Researcher: The target is hemerythrin subunit alpha from Lingula anatina.

Target sequence: VKVPEPFAWNESFATSYKNIDLEHRTLFNGLFALSEFNTRDQLLACKEVFVMHFRDEQGQMEKANYEHFEEHRGIHEGFLEKMGHWKAPVAQKDIKFGMEWLVNHIPTEDFKYKGKL

Starting minibinder: SREAREFRLIIRLFKAFLQAAEAYLKRAKRKGASGETIKTPENAVAFVKEMIALHTKQLKDYLKANQ

In silico complex, binder last:
Amino acid sequence: VKVPEPFAWNESFATSYKNIDLEHRTLFNGLFALSEFNTRDQLLACKEVFVMHFRDEQGQMEKANYEHFEEHRGIHEGFLEKMGHWKAPVAQKDIKFGMEWLVNHIPTEDFKYKGKL
Amino acid sequence: SREAREFRLIIRLFKAFLQAAEAYLKRAKRKGASGETIKTPENAVAFVKEMIALHTKQLKDYLKANQ
Repeated sequence: VKVPEPFAWNESFATSYKNIDLEHRTLFNGLFALSEFNTRDQLLACKEVFVMHFRDEQGQMEKANYEHFEEHRGIHEGFLEKMGHWKAPVAQKDIKFGMEWLVNHIPTEDFKYKGKL
Repeated sequence: SREAREFRLIIRLFKAFLQAAEAYLKRAKRKGASGETIKTPENAVAFVKEMIALHTKQLKDYLKANQ
């Protein structure tokens, strides 16, 4: 999946769930902010919005008894492990990995829960 | 409470994002962006400001409901 330039959320990433879509847009902003202002404060903010989003999204999956919840949770845990090693200033290859991960994850994994939360 | 702390946290996180968005807009203006090409930086700033306002309102509503 092609990373948008400039890096920003757009309607092709819509999941049909407004709260989740706002959270996704926040993740795009977090990675964008880190790419523009590669500081410890921006890295910490970026990490925190990912943690908050994964917690909320997984909570909705769990409440709905979404059949692929555990698999999806594992994918999230794998990304957080990789991001957990980032240190500011974050290497551009790591920022690009996060951007590619996000634009790929939404349409391949998150779209699977459309209509099921 | 936990809810109030979470609202305050997300507001603080968006304020950090605002610094980056405003710097992006300033750089774009220095490079002469205008018309259609200035819209992306302008939209980034507008979104972050809107999110700060939204979560600030949510915090105020929560505190009022739980005073």

Modeller: All structures and binding outcomes here are computed predictions, not measurements.

Researcher: What does A16G+Q19W+R27Y in the binder's first helix do?

Modeller: It is predicted to diminish binding greatly. Originally, Ala16 makes a backbone hydrogen bond to target Gln42, Gln19 rests on target Phe37, and Arg27 forms a salt bridge with target Glu36. Tyrosine cannot keep that bridge, and glycine may loosen the helix, but the mutant cannot be placed reliably, so the cause is uncertain.

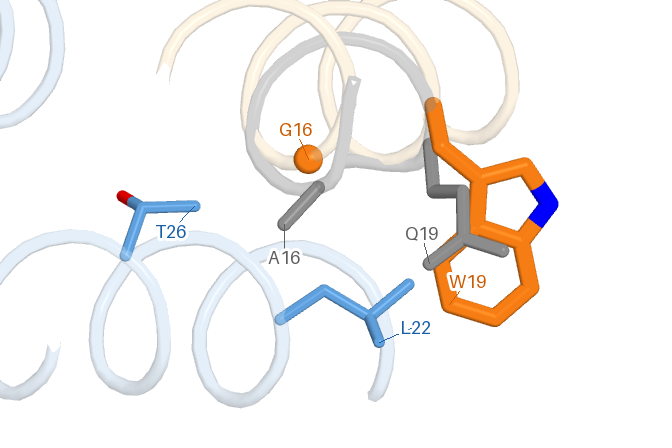
Q19W and A16G near target Leu22 and Thr26, with the old binder overlaid on the new pose, old side chains gray, new ones orange and target residues blue. Dashes in these pictures mark polar contacts in a single prediction; only those that persist from model to model count as bonds in the text.

Researcher: And E6W+F14T+A20F?

Modeller: This mutant is predicted to bind far worse, with no trustworthy pose. It removes the Phe14 ring from target Thr26 and puts a large ring where Ala20 meets target Ala33 and Phe37. Lost packing and crowding are both plausible.

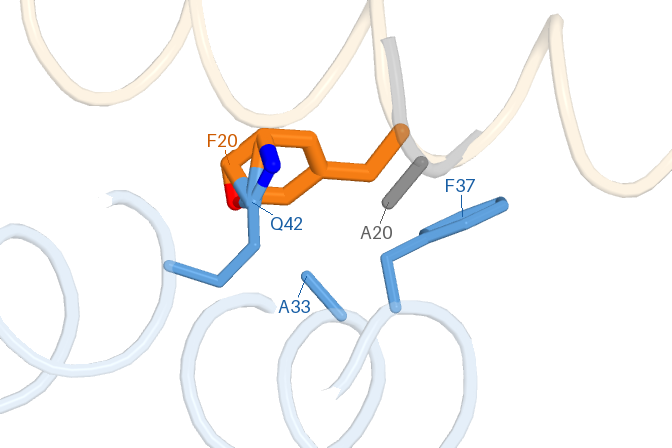
A20F with target Ala33, Phe37 and Gln42.

Researcher: What about F47Y, in the second helix?

Modeller: It is probably deleterious in the predictions. Phe47 lies against target Arg25 and Asn29, whereas tyrosine keeps only Arg25. The added hydroxyl may shift the ring.

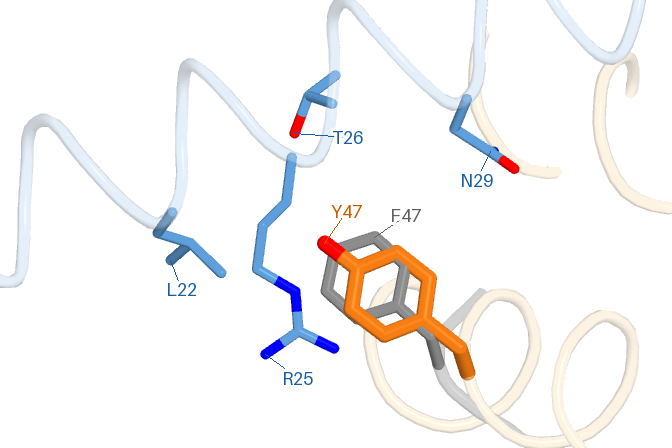
F47Y with target Leu22, Arg25, Thr26 and Asn29.

Researcher: How does F14N fare?

Modeller: It is expected to hurt. Phe14 covers target Thr26, which the smaller asparagine hardly reaches. Binder Phe47 also loses target Asn29, and binder Met51 loses target Leu22, suggesting that the ring supports nearby packing in this design.

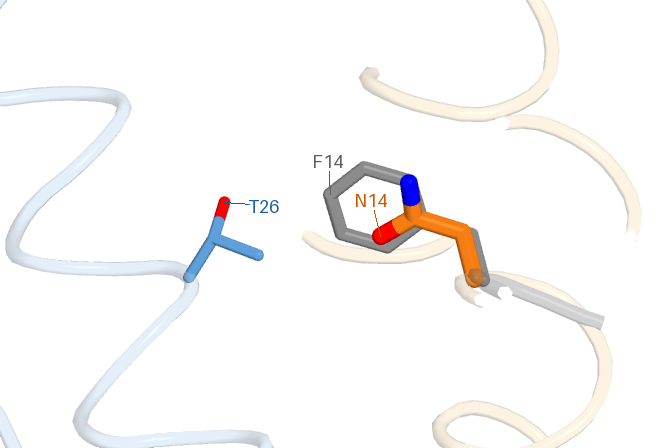
F14N beside target Thr26.

Researcher: And F17S?

Modeller: A large loss of binding is predicted. Phe17 nestles among target Gly30, Ala33, Ala45 and Val49, whose small or nonpolar character suits a ring. Serine hydrogen-bonds to target Asn29 instead, apparently poor compensation for leaving that hydrophobic patch unfilled.

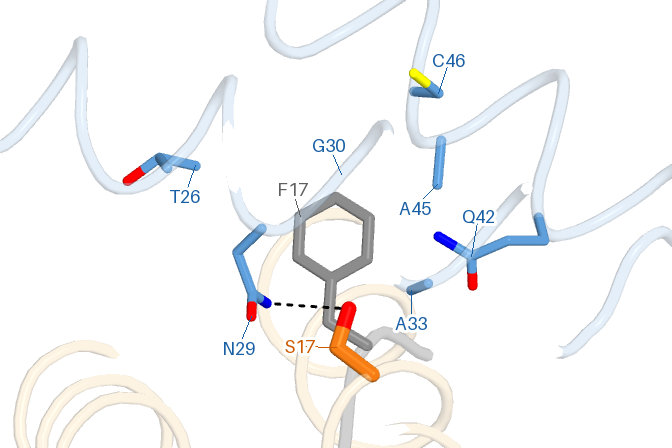
F17S with target Asn29, Gly30, Ala33, Ala45 and their neighbours.

Researcher: What happens with L13A?

Modeller: It is predicted to boost binding and becomes the best design so far. Leu13 touches target Ala45, Glu48 and Val49; alanine keeps only Ala45, while binder Phe47 gains target Leu22. The smaller side chain may let the helices settle better, though the contacts alone do not explain the gain.

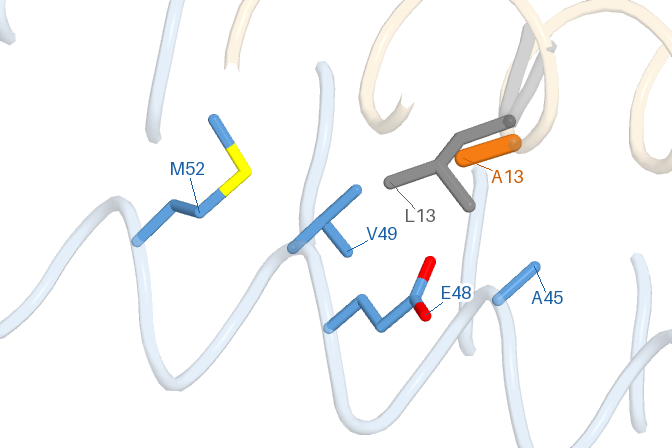
L13A with target Ala45, Glu48, Val49 and Met52.

Researcher: On that background, what does E6S+L9Y+A16Q do?

Modeller: It is predicted to bind worse. Tyr9 adds target Met52 to its Glu48 contact, and Gln16 reaches target Asp41 and Ala45. However, Glu6's salt bridge to target Arg55 disappears, and binder Phe47 and Met51 leave target Leu22. Those losses may outweigh the additions.

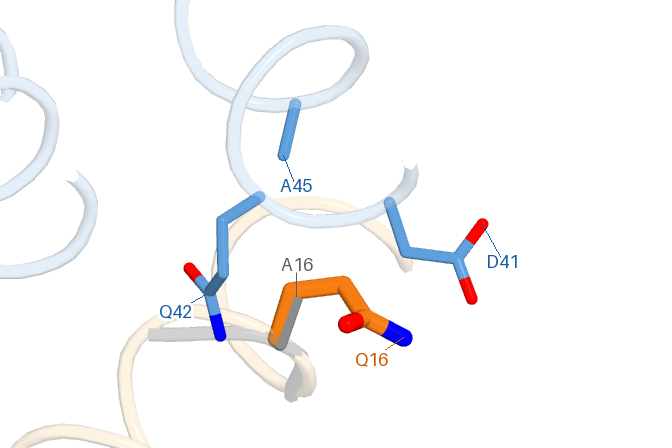
A16Q with target Asp41, Gln42 and Ala45.

Researcher: And A20V+Y24L+F47Q?

Modeller: This is expected to hurt badly. Val20 and Leu24 broaden their contacts, but Gln47 only grazes target Arg25, where phenylalanine covers Leu22, Arg25 and Asn29. Losing that ring is a likely contributor, although its effect is not isolated.

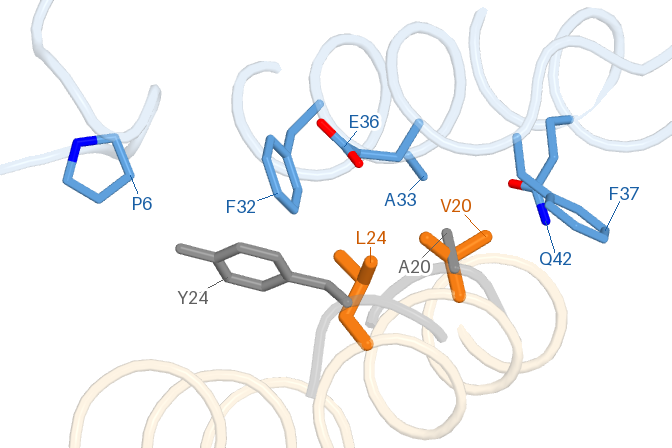
A20V and Y24L with target Phe32, Ala33, Glu36, Phe37 and their neighbours.

Researcher: What about F14N+A16L+R30K?

Modeller: The combination is predicted to be beneficial and is carried forward. Leu16 keeps the backbone hydrogen bond to target Gln42 and adds packing against target Asp41. Asn14 scarcely meets target Thr26, but binder Phe17 spreads onto Thr26 and Asn29. Binder position 30 makes no lasting contact either way. Since F14N alone is unfavourable in the starting design, Leu16 is a plausible source of the gain, but the background differs too.

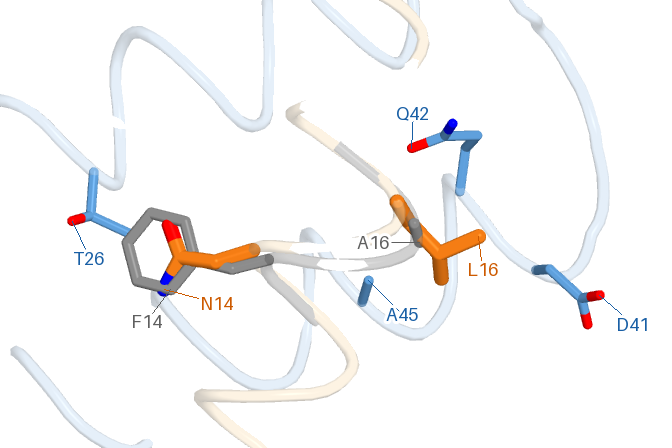
A16L and F14N with target Thr26, Asp41, Gln42 and Ala45.

Researcher: How does R2K compare?

Modeller: It is predicted to be neutral and is not kept. Either side chain leaves a positive charge near target Arg55, so any repulsion presumably remains.

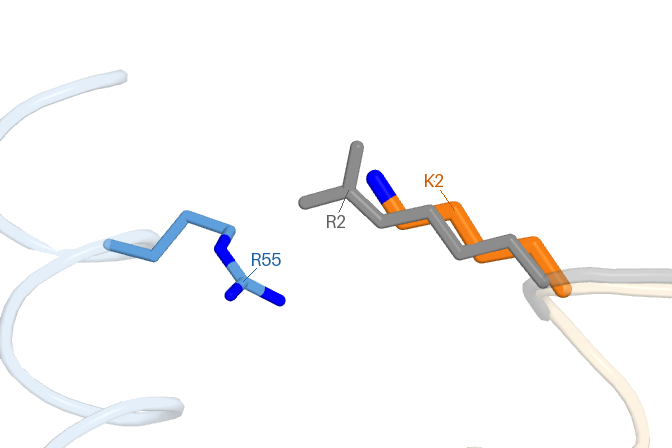
R2K beside target Arg55.

Researcher: And F17T+R27H+F47A?

Modeller: Predicted binding falls sharply. Thr17 hydrogen-bonds to target Asn29 and touches Ala33, but gives up most of the ring's footprint. His27 loses the salt bridge to target Glu36, and Ala47 no longer reaches target Leu22. All could contribute, and the change at position 17 echoes F17S.

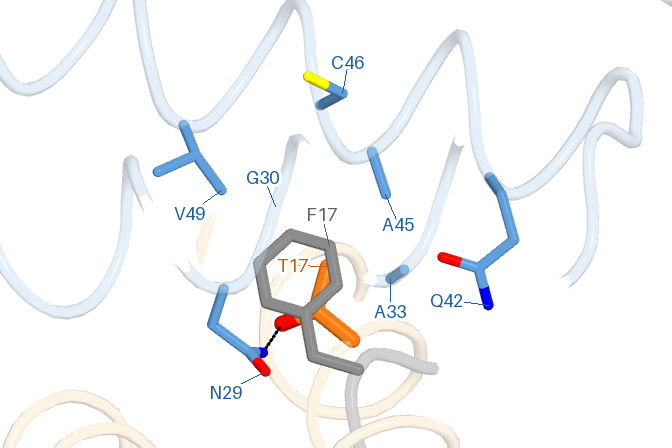
F17T with target Asn29, Gly30, Ala33, Ala45, Val49 and their neighbours.

Researcher: What does L9M+Y24M+M51N do?

Modeller: It is predicted to diminish binding. Met9 lies against target Glu48 and Met52, and Met24 trades target Pro6 for Glu36. Asn51 replaces packing on target Leu22 with hydrogen bonds to target Arg25 and Thr26, which may not repay the cost of shedding water. Binder Glu6 also loses its salt bridge.

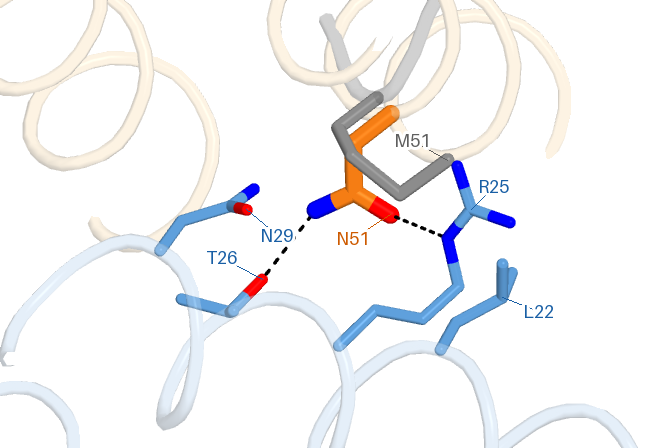
M51N with target Leu22, Arg25, Thr26 and Asn29, the old binder overlaid on the new pose.

Researcher: And A20R?

Modeller: Little change in binding is expected, so alanine stays. Ala20 contacts target Phe32, Ala33, Glu36 and Phe37; arginine retains Ala33 and Phe37. Its flexible chain may let the charge point toward water.

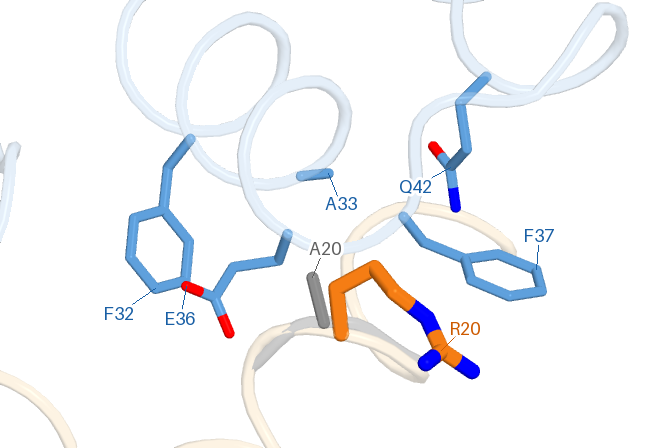
A20R with target Phe32, Ala33, Glu36, Phe37 and Gln42.

Researcher: What about A44I?

Modeller: It is expected to help slightly and joins the best design so far. Ala44, on the second helix, has no stable contact, whereas isoleucine reaches target Asn29 and Phe32. The larger hydrophobic side chain probably fills spare room beside the target's aromatic ring.

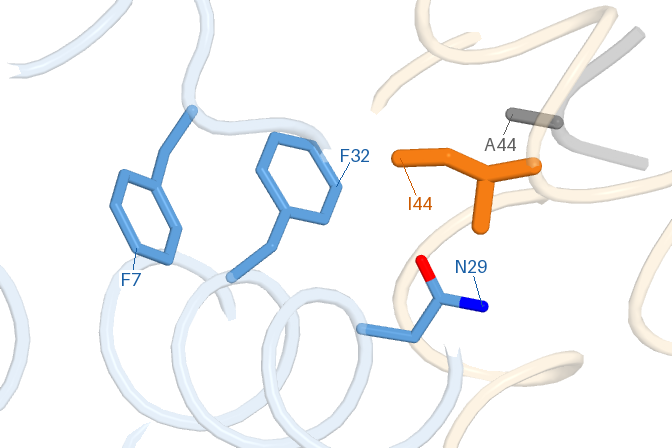
A44I with target Phe7, Asn29 and Phe32.

Researcher: How does I10K+I44Q+A53K fare?

Modeller: It is predicted to bind about as well and is set aside. Lys10 leans on target Met52, which isoleucine only brushes, while Gln44 exchanges target Asn29 and Phe32 for Ala8. Binder position 53 stays out of steady contact. Small gains and losses may cancel.

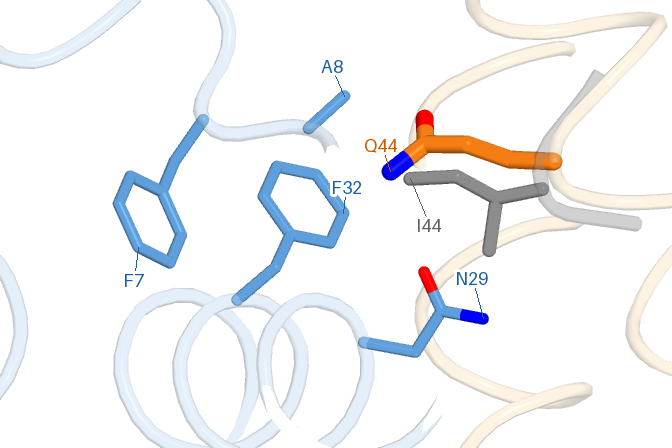
I44Q with target Phe7, Ala8, Asn29 and Phe32.

Researcher: And L16I?

Modeller: This substitution is predicted to be deleterious. The backbone hydrogen bond survives, but packing moves from target Asp41 to Gln42 and Ala45. Binder Glu6 also loses its bridge to target Arg55 and approaches the like-charged target Glu23 and Asp56. Isoleucine branches closer to the backbone than leucine, which may change how the helix sits.

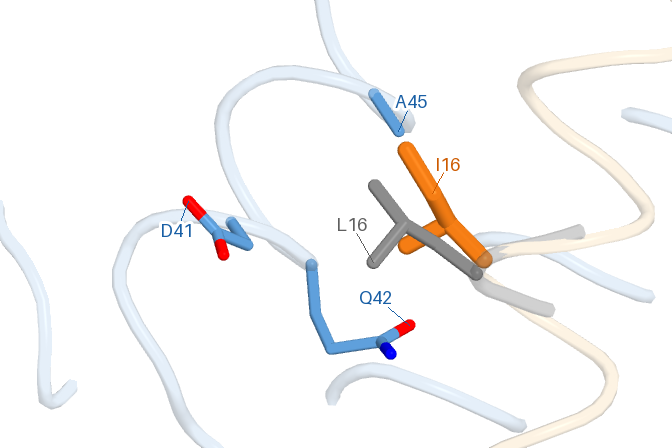
L16I with target Asp41, Gln42 and Ala45.

Researcher: What happens with L9I+P41V+V48S?

Modeller: It is predicted to bind slightly better and is carried forward. Ile9 settles against target Glu48 and Met52, which leucine only skims. Val41 reaches target Pro6, unlike the proline it replaces, and binder Thr37 joins it there. Binder position 48 still just brushes target Asn29. Removing a helical proline may help alongside the added packing, but the contributions cannot be separated.

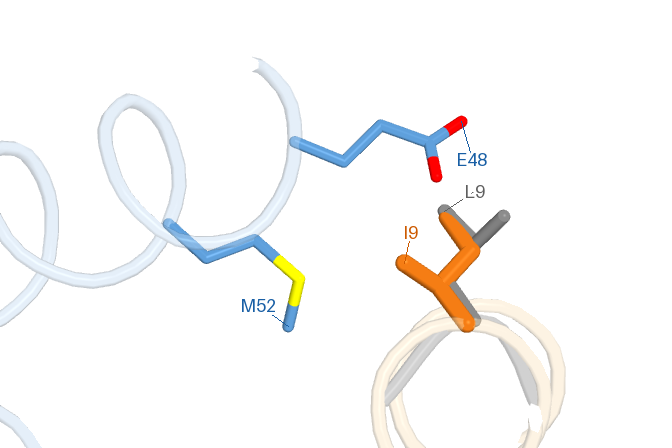
L9I with target Glu48 and Met52.

Researcher: And E6F+I9Y+T40L?

Modeller: The predicted effect is neutral, so none is kept. Tyr9 preserves contact with target Glu48 and Met52, and Leu40 with target Pro6, while Phe6 touches target Met52 less than glutamate does. Extra bulk seems to add little here.

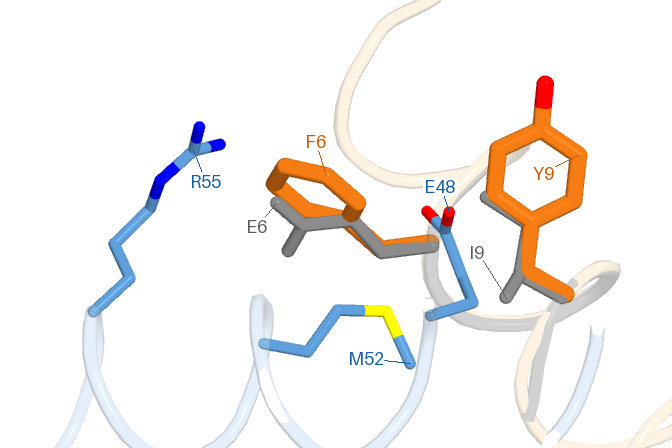
I9Y and E6F with target Glu48, Met52 and Arg55.

Researcher: What about I9K?

Modeller: Binding is expected to stay much the same, and isoleucine remains. Lysine also lies along target Glu48 and Met52, without forming a salt bridge, so its carbon chain probably does the same job.

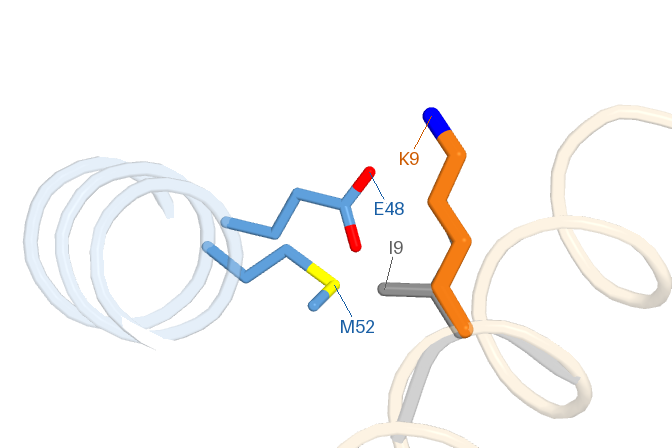
I9K with target Glu48 and Met52.

Researcher: Which design is best overall?

Modeller: The one carrying L9I+L13A+F14N+A16L+R30K+P41V+A44I+V48S, which is predicted to bind far better than the start and has a confidently modelled interface.

Final sequence: SREAREFRIIIRANKLFLQAAEAYLKRAKKKGASGETIKTVENIVAFSKEMIALHTKQLKDYLKANQ

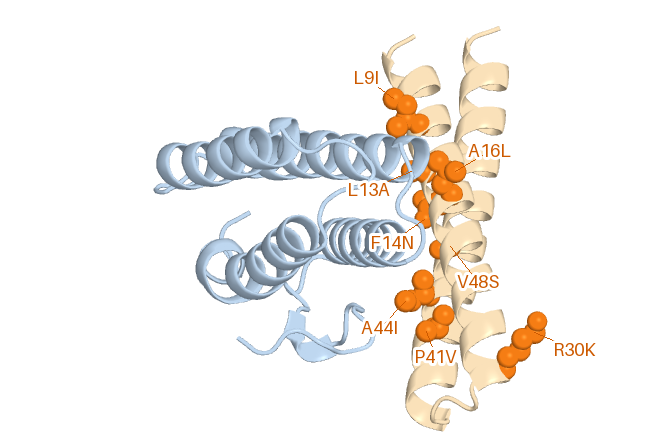
The final complex, with the target pale blue, the binder pale orange and side chains that differ from the start as orange spheres.

Researcher: What does this target want from a binder?

Modeller: The predictions favour a hydrophobic centre built around binder Phe17, whose ring covers target Gly30, Ala33, Ala45 and Val49. Shape matters around it: alanine is preferred to leucine at binder position 13, and leucine to isoleucine at 16, beside target Asp41 and Gln42. Further along the first helix, Ala20 meets target Ala33 and Phe37, and Tyr24 meets target Phe32 and Glu36. Binder Arg12 and Arg27 form salt bridges with target Asp41 and Glu36 respectively, though neither's contribution is isolated.

On the second helix, they favour Phe47 against target Leu22 and Arg25, probably with nonpolar Met51 beside it. Ile44 adds a little near target Phe32, and Val41 may help at target Pro6. Binder position 9 tolerates varied side chains, and position 20 accepts arginine.

They argue against small polar residues at binder position 17, branching near the backbone at 16 and, less firmly, replacing Phe47 or trading hydrophobic packing for hydrogen bonds. Added contacts alone do not ensure better predicted binding, especially when others are lost across the interface.